Substitutions in a minibinder against polyketide cyclase/dehydrase

Target, polyketide cyclase/dehydrase: MYDHVIWPEQFDPRISPIYALNDIDIKAPPEVVWALLVNAENWASYFPPEDRVKILSGDSELQAGTTFHRVTVGFPMSLVVTEYVPGRRIAWSATVDGDSTHSSAYHGWVITPTPDGCHLLTEETQQGEFFLETLGRKHPGALYRYHQEWVERLAQAAEARVAEQQRA

Starting binder: MVLAVMRLPRPGGPDLDIYVLVDPDADGDPDSPAVQAAIRRKLRVVRAYRPEFGVRESDVEVEVL

A model of the two together, with the target as the first chain:
């Protein structure tokens, strides 16, 4: 049985106007992938577009209730971690700063062990006219492409860490 | 990499676009073995994590962008 994101009603993938699903198999243990994922202020060490992440709640990494800010492809966003099951599931809600359309997103991640390492799933739903115009109509597929590069870069970093540990 | 889209029906909402990146060796033909293998793999993931979508292979429309 796979773990799963617990979608708030307004972000339910059955009804949300924007939904992206990305996944990748990773040749690294779940704990290596988890450590990279929750170390949000250092995402740019493997995924350069996330170079302006700041945790606001005083935590050293993402955990239950962490508030953080990021600027993603010019979109300043305020985020709160709403689901946190160490090594298995994390999710956060996000709002676009200063956006009069009240656009928002829910973004979740699930890690499942496999014989050769783990499987990483990430899903995001979005609502509101800012996202509908930019990522729904003007740039369809851009959210998917962004997340696919993200999971590929995370996988490469995790596999590189395993290789380093084996040489040490 | 070639971007393909699966258009999936949703109960109670508009059709959903689910994107798949396909190996650069793909010829851009939606019926090619490489595109079809990538689509089948992604569909297995969708069925595992989103069983409530009730997606059948016969409901899937594929377009290579």
């Amino acid at each position: 049985m796979y773990d799963h994101v617990i979608w708030p009603e307004q972000f339910d993938p059955r009804i949300s106007p924007i939904y992206a699903l990305n996944d990748i198999d990773i040749k690294a243990p779940p704990e290596v992938v988890w450590a990279l994922l929750v170390n949000a202020e250092n995402w740019a060490s493997y995924f350069p577009p996330e170079d302006r992440v700041k945790i606001l709640s005083g935590d050293s990494e993402l955990q239950a209730g962490t508030t953080f800010h990021r600027v993603t492809v010019g979109f300043p966003m305020s985020l709160v971690v709403t689901e946190y099951v160490p090594g298995r599931r994390i999710a956060w809600s996000a709002t676009v700063d200063g956006d009069s359309t009240h656009s928002s997103a829910y973004h979740g991640w699930v890690i499942t062990p496999t014989p050769d390492g783990c499987h990483l799933l990430t899903e995001e739903t979005q609502q509101g006219e800012f996202f509908l115009e930019t990522l729904g109509r003007k740039h369809p597929g851009a959210l998917y492409r962004y997340h696919q590069e993200w999971v590929e870069r995370l996988a490469q970093a995790a596999e590189a860490r395993v290789a380093e540990q084996q040489r040490a | 990499m070639v971007l393909a889209v699966m258009r999936l029906p949703r109960p109670g909402g508009p059709d959903l676009d689910i994107y798949v990146l396909v190996d650069p060796d793909a010829d851009g033909d939606p019926d090619s073995p490489a595109v079809q293998a990538a689509i089948r793999r992604k569909l297995r993931v969708v069925r595992a994590y989103r069983p409530e979508f009730g997606v059948r292979e016969s409901d899937v429309e594929v377009e290579v962008l």

However plausible they seem, the structures and binding effects described here were all computed, not measured.

1. R50I replaced a binder loop arginine that lay against target P13 and Y19 and formed a salt bridge with target E123. The predicted effect was strongly negative. Isoleucine kept only target Y19, and leaving the carboxylate without a polar partner was probably the main cost.

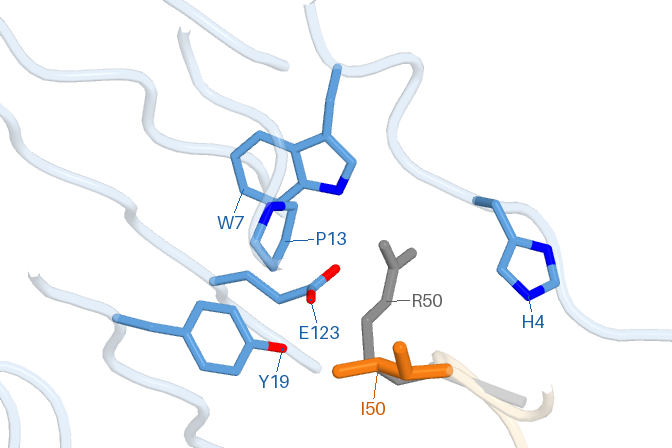
R50I, with the old side chain gray, the new one orange, and target residues including P13, Y19 and E123 blue. These views use one predicted model apiece and draw its polar contacts as dashes; the discussion ignores those that don't recur across predictions.

2. K42F removed a lysine in the binder helix that paired with target D23. This was predicted to be harmful. Phenylalanine settled against target L21, but that nonpolar contact apparently could not replace the salt bridge. Binder Y49 also lost its hydrogen bonds to target T112 and H119.

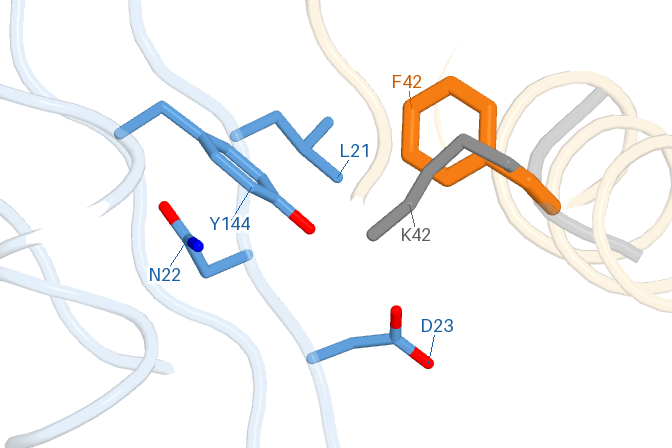
K42F beside target L21, D23 and Y144.

3. V45P+Y49F altered the helix, where V45 rested on target D23, and Y49 contacted target Y2, H119 and L121 while hydrogen bonding to T112 and H119. The predicted effect was negative. Phenylalanine kept the packing without the hydrogen bonds, proline added target L21, and binder R41 lost its salt bridges. Either the missing hydroxyl or proline's strain on the helix could have been responsible.

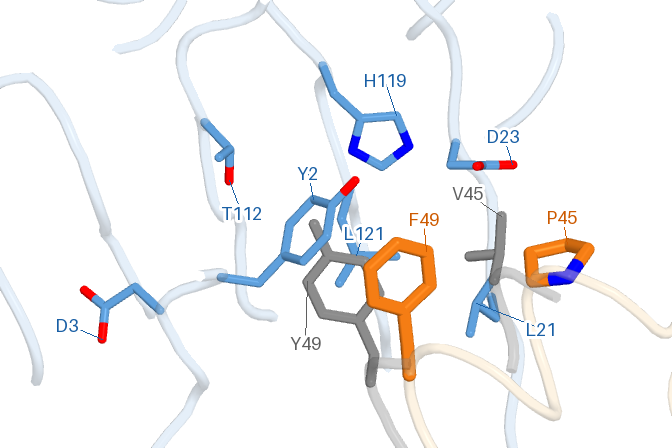
V45P+Y49F with target Y2, D23, T112 and H119.

4. L3Q+F53Q changed a first-strand leucine touching target Y144 and R145, and a loop phenylalanine touching target P13, R14 and Y19. The pair was predicted to be harmful. Q3 only grazed target R145, and Q53 target R14, suggesting that lost hydrophobic packing mattered at one or both sites.

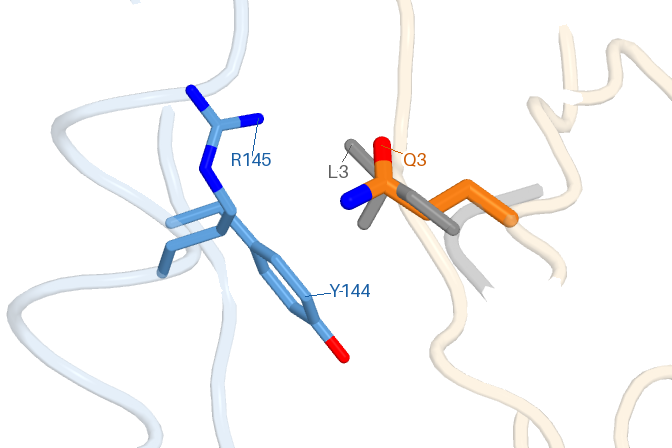
L3Q next to target Y144 and R145.

5. V45I enlarged the helix residue lying over target D23. The substitution was predicted to be harmless but offered no gain, so the starting design remained the parent. Isoleucine made the same contact, as might be expected of a similar branched, nonpolar side chain.

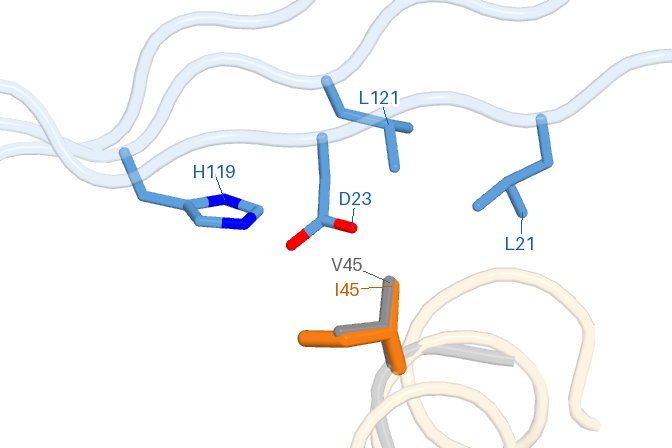
V45I with target L21, D23, H119 and L121.

6. Y19P+R50H replaced the binder's second-strand tyrosine, which lay on target G141 and Y144, and the arginine paired with target E123. The predicted effect was neutral. Proline still touched target Y144, while histidine hydrogen bonded to target Y19 and E123. Unlike isoleucine, it gave the carboxylate a partner, which probably explained the tolerance.

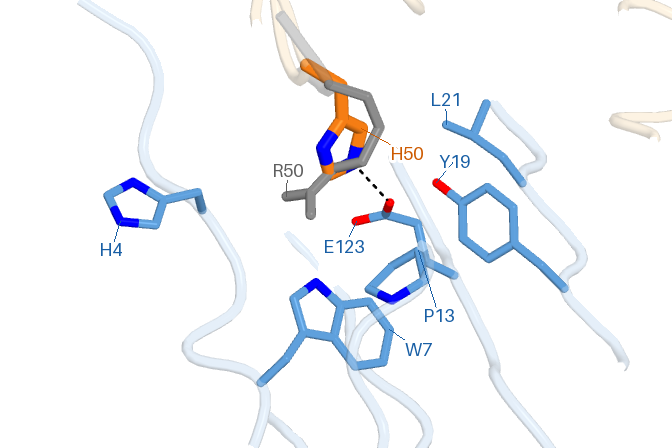
R50H among target W7, Y19 and E123.

7. V46W put a large ring at a helix position that had only brushed target L21. It was predicted to be harmful. Tryptophan packed against target Y19 and L21, but binder Y49 traded its hydrogen bonds with target T112 and H119 for contact with H4. The bulk seemed to shift the helix out of its favored seat.

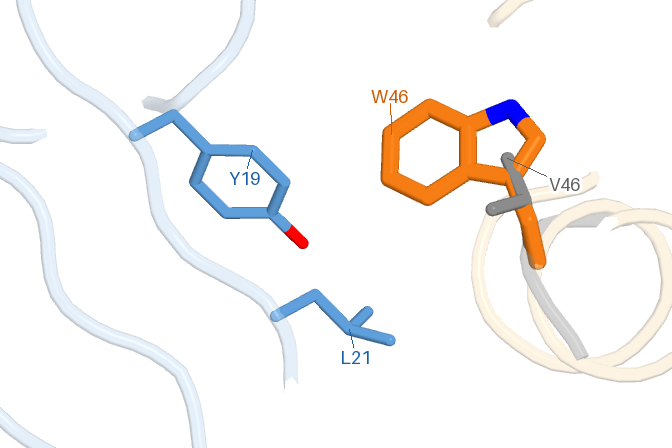
V46W against target Y19 and L21.

8. Y19Q+K42Q exchanged the binder ring on target G141 and Y144, and the lysine on target D23, for amides. Here the predicted effect was strongly negative. Q19 hydrogen bonded to target G141 and Y144, and Q42 to the backbone of target L21. These bonds apparently did not repay the lost charge pair and ring, though the two losses could not be separated.

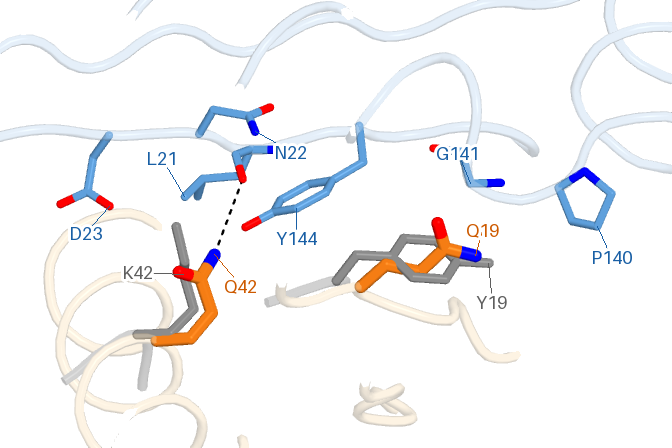
Y19Q+K42Q with target L21, D23, G141 and Y144.

9. R10S+F53N shortened two binder loop residues. R10 had touched target R14 and hydrogen bonded to the backbone of target P13 and S16, while F53 had covered target P13, R14 and Y19. Together the substitutions were predicted to be harmless. Serine scarcely reached target R14 and asparagine made no lasting contact, but binder L16 and I18 gained packing on target P13 and Y19, respectively, perhaps in compensation.

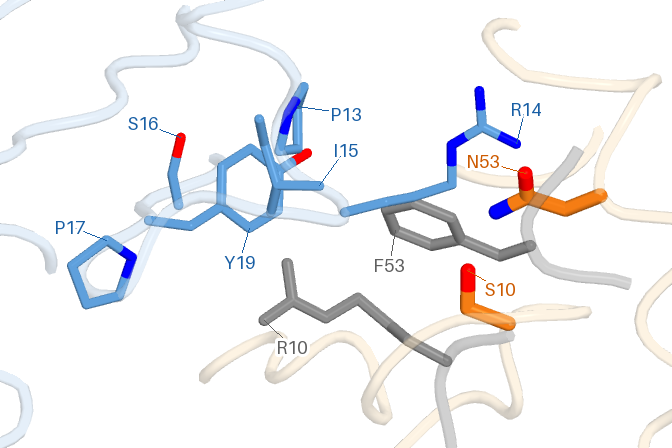
R10S+F53N near target P13, R14, S16 and Y19.

10. F53Y added a hydroxyl to the loop ring on target P13, R14 and Y19. The predicted effect was neutral, and the parent stayed unchanged. Tyrosine held target P13 and R14 while binder I18 picked up target Y19, so the packing seemed merely redistributed.

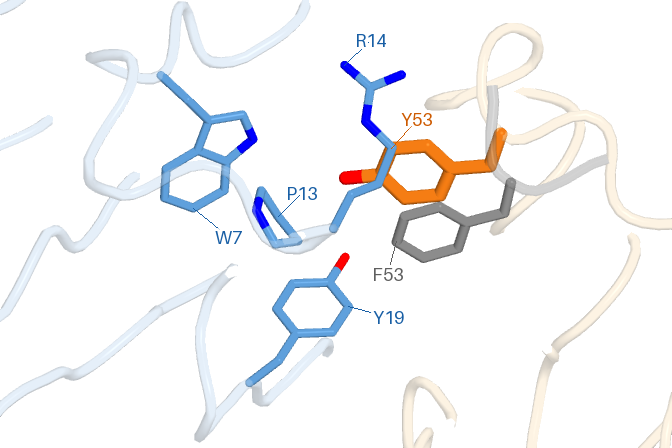
F53Y beside target P13, R14 and Y19.

11. R10Q replaced the loop arginine that lay along target R14 and bonded to the backbone of target P13 and S16. This was predicted to be helpful, and the variant became the parent. Glutamine only skimmed target R14, while binder L16, I18 and Y19 gained contacts with target P13, Y19 and P140, respectively. Removing a positive charge beside target R14 may have helped. Serine had removed it too, without a net gain, but alongside F53N.

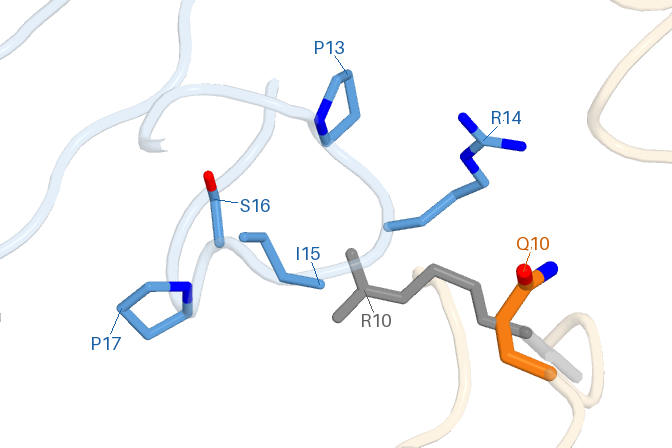
R10Q with target P13, R14 and S16.

12. V20T+L21E changed the binder's second strand, where V20 lightly touched target Y144, and L21 packed against target Y144 and Q148 with a backbone hydrogen bond to Y144. The predicted effect was positive, and both substitutions joined R10Q in the parent. Threonine remained marginal, whereas glutamate hydrogen bonded to target Y144 and Q148. Binder M1 also engaged target R145 and Q148. These contacts plausibly outweighed having glutamate near target E152, although neither substitution was tested alone.

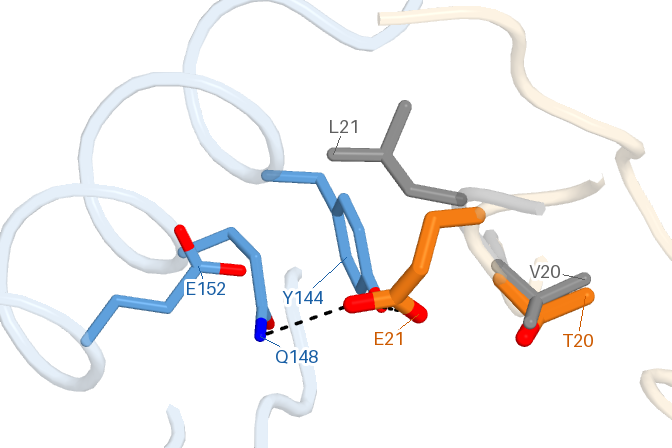
V20T+L21E with target Y144, Q148 and E152.

13. Y49W enlarged the helix aromatic that sat among target Y2, H119 and L121 and hydrogen bonded to T112 and H119. It was predicted to be harmless, but was not kept. Tryptophan preserved the packing and lost those bonds. Its broader ring may have made up for the hydroxyl.

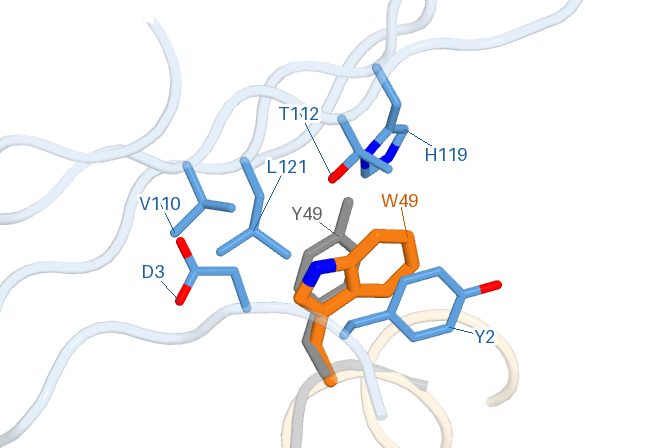
Y49W among target Y2, T112, H119 and L121.

14. V45G stripped away the helix side chain resting on target D23. The predicted effect was negative. Glycine made no stable contact, binder R41 lost its salt bridge to target D23, and binder A48 left target Y2. Missing packing and a more flexible helix were both likely contributors.

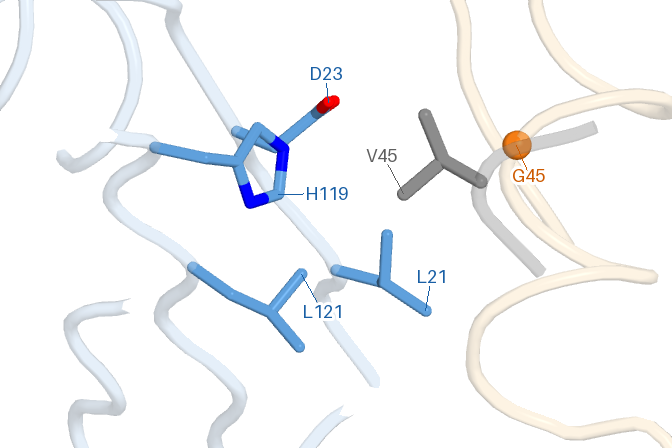
V45G near target L21, D23 and L121.

15. V45N put a polar amide in place of the same valine over target D23. This was predicted to be harmful. Asparagine hardly reached the aspartate, and binder R41 and K42 lost their salt bridges to it, although binder Y49 gained a hydrogen bond there. A branched nonpolar residue at 45 seemed to help hold those charge pairs in place.

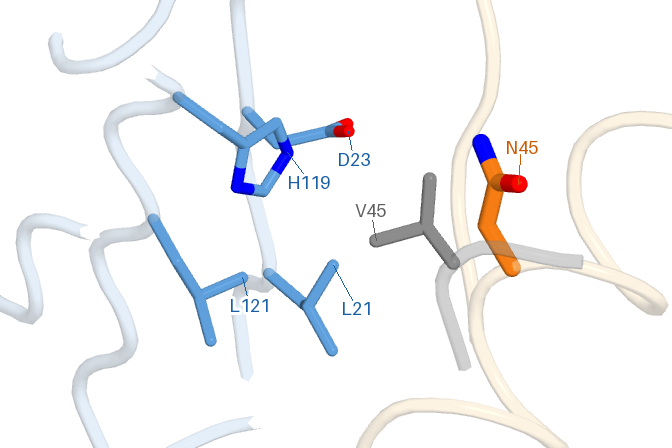
V45N with target L21, D23 and H119.

16. E21N removed the charge from the strand residue that hydrogen bonded to target Y144 and Q148 near target E152. The predicted effect was neutral, so glutamate stayed. Asparagine bonded to target Y144 and packed against it and Q148, suggesting that the negative charge was dispensable.

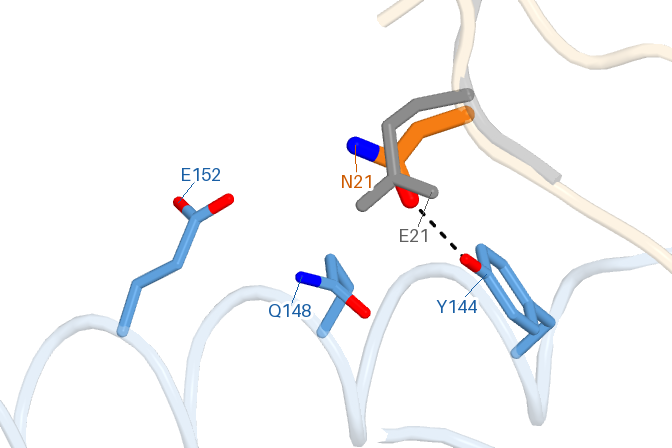
E21N beside target Y144, Q148 and E152.

17. R50H replaced the loop arginine, which in this parent touched target W7, bonded to the backbone of target V5 and paired with target E123. It was predicted to be harmless, and the parent was retained. Histidine kept only E123, through packing and a hydrogen bond, again pointing to that carboxylate as the partner that mattered.

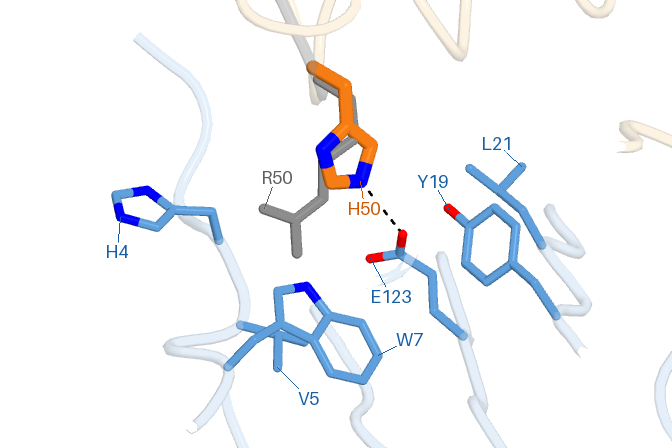
R50H with target V5, W7 and E123.

The best design came from round 12 and carried R10Q+V20T+L21E. Relative to the start, the predicted effect was strongly positive, and the interface was modelled with confidence.

Final binder: MVLAVMRLPQPGGPDLDIYTEVDPDADGDPDSPAVQAAIRRKLRVVRAYRPEFGVRESDVEVEVL

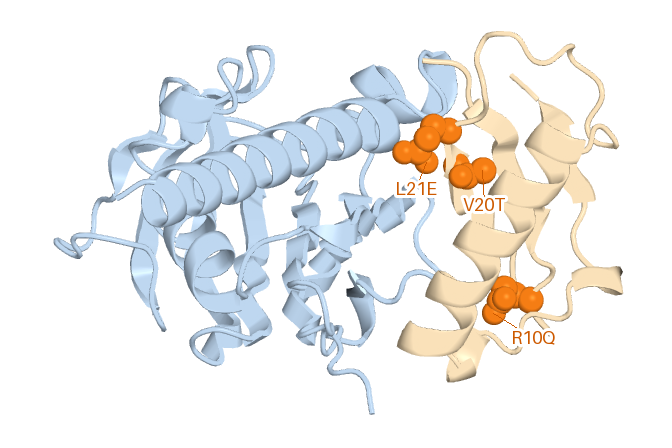
The final complex, with the target pale blue, the binder pale orange, and the side chains of R10Q+V20T+L21E as orange spheres.

The predictions favored a binder that supplied partners for the target's acidic residues: positive side chains at 41 and 42 for target D23, and arginine or histidine at 50 for target E123. Along the binder helix they favored valine or isoleucine at 45, a modest side chain at 46, and tyrosine or tryptophan at 49 against target Y2, H119 and L121. On the binder strands, L3 and Y19 packed around target G141 and Y144, while a hydrogen-bonding glutamate or asparagine at 21, modelled alongside T20, suited target Y144 and Q148. Beside target R14, glutamine was preferred to arginine at binder position 10. The predictions argued against trading polar contacts at 42 or 50 for hydrophobic ones, placing glycine, asparagine or possibly proline at 45, crowding 46 with tryptophan, and introducing glutamines together at 3 and 53 or at 19 and 42.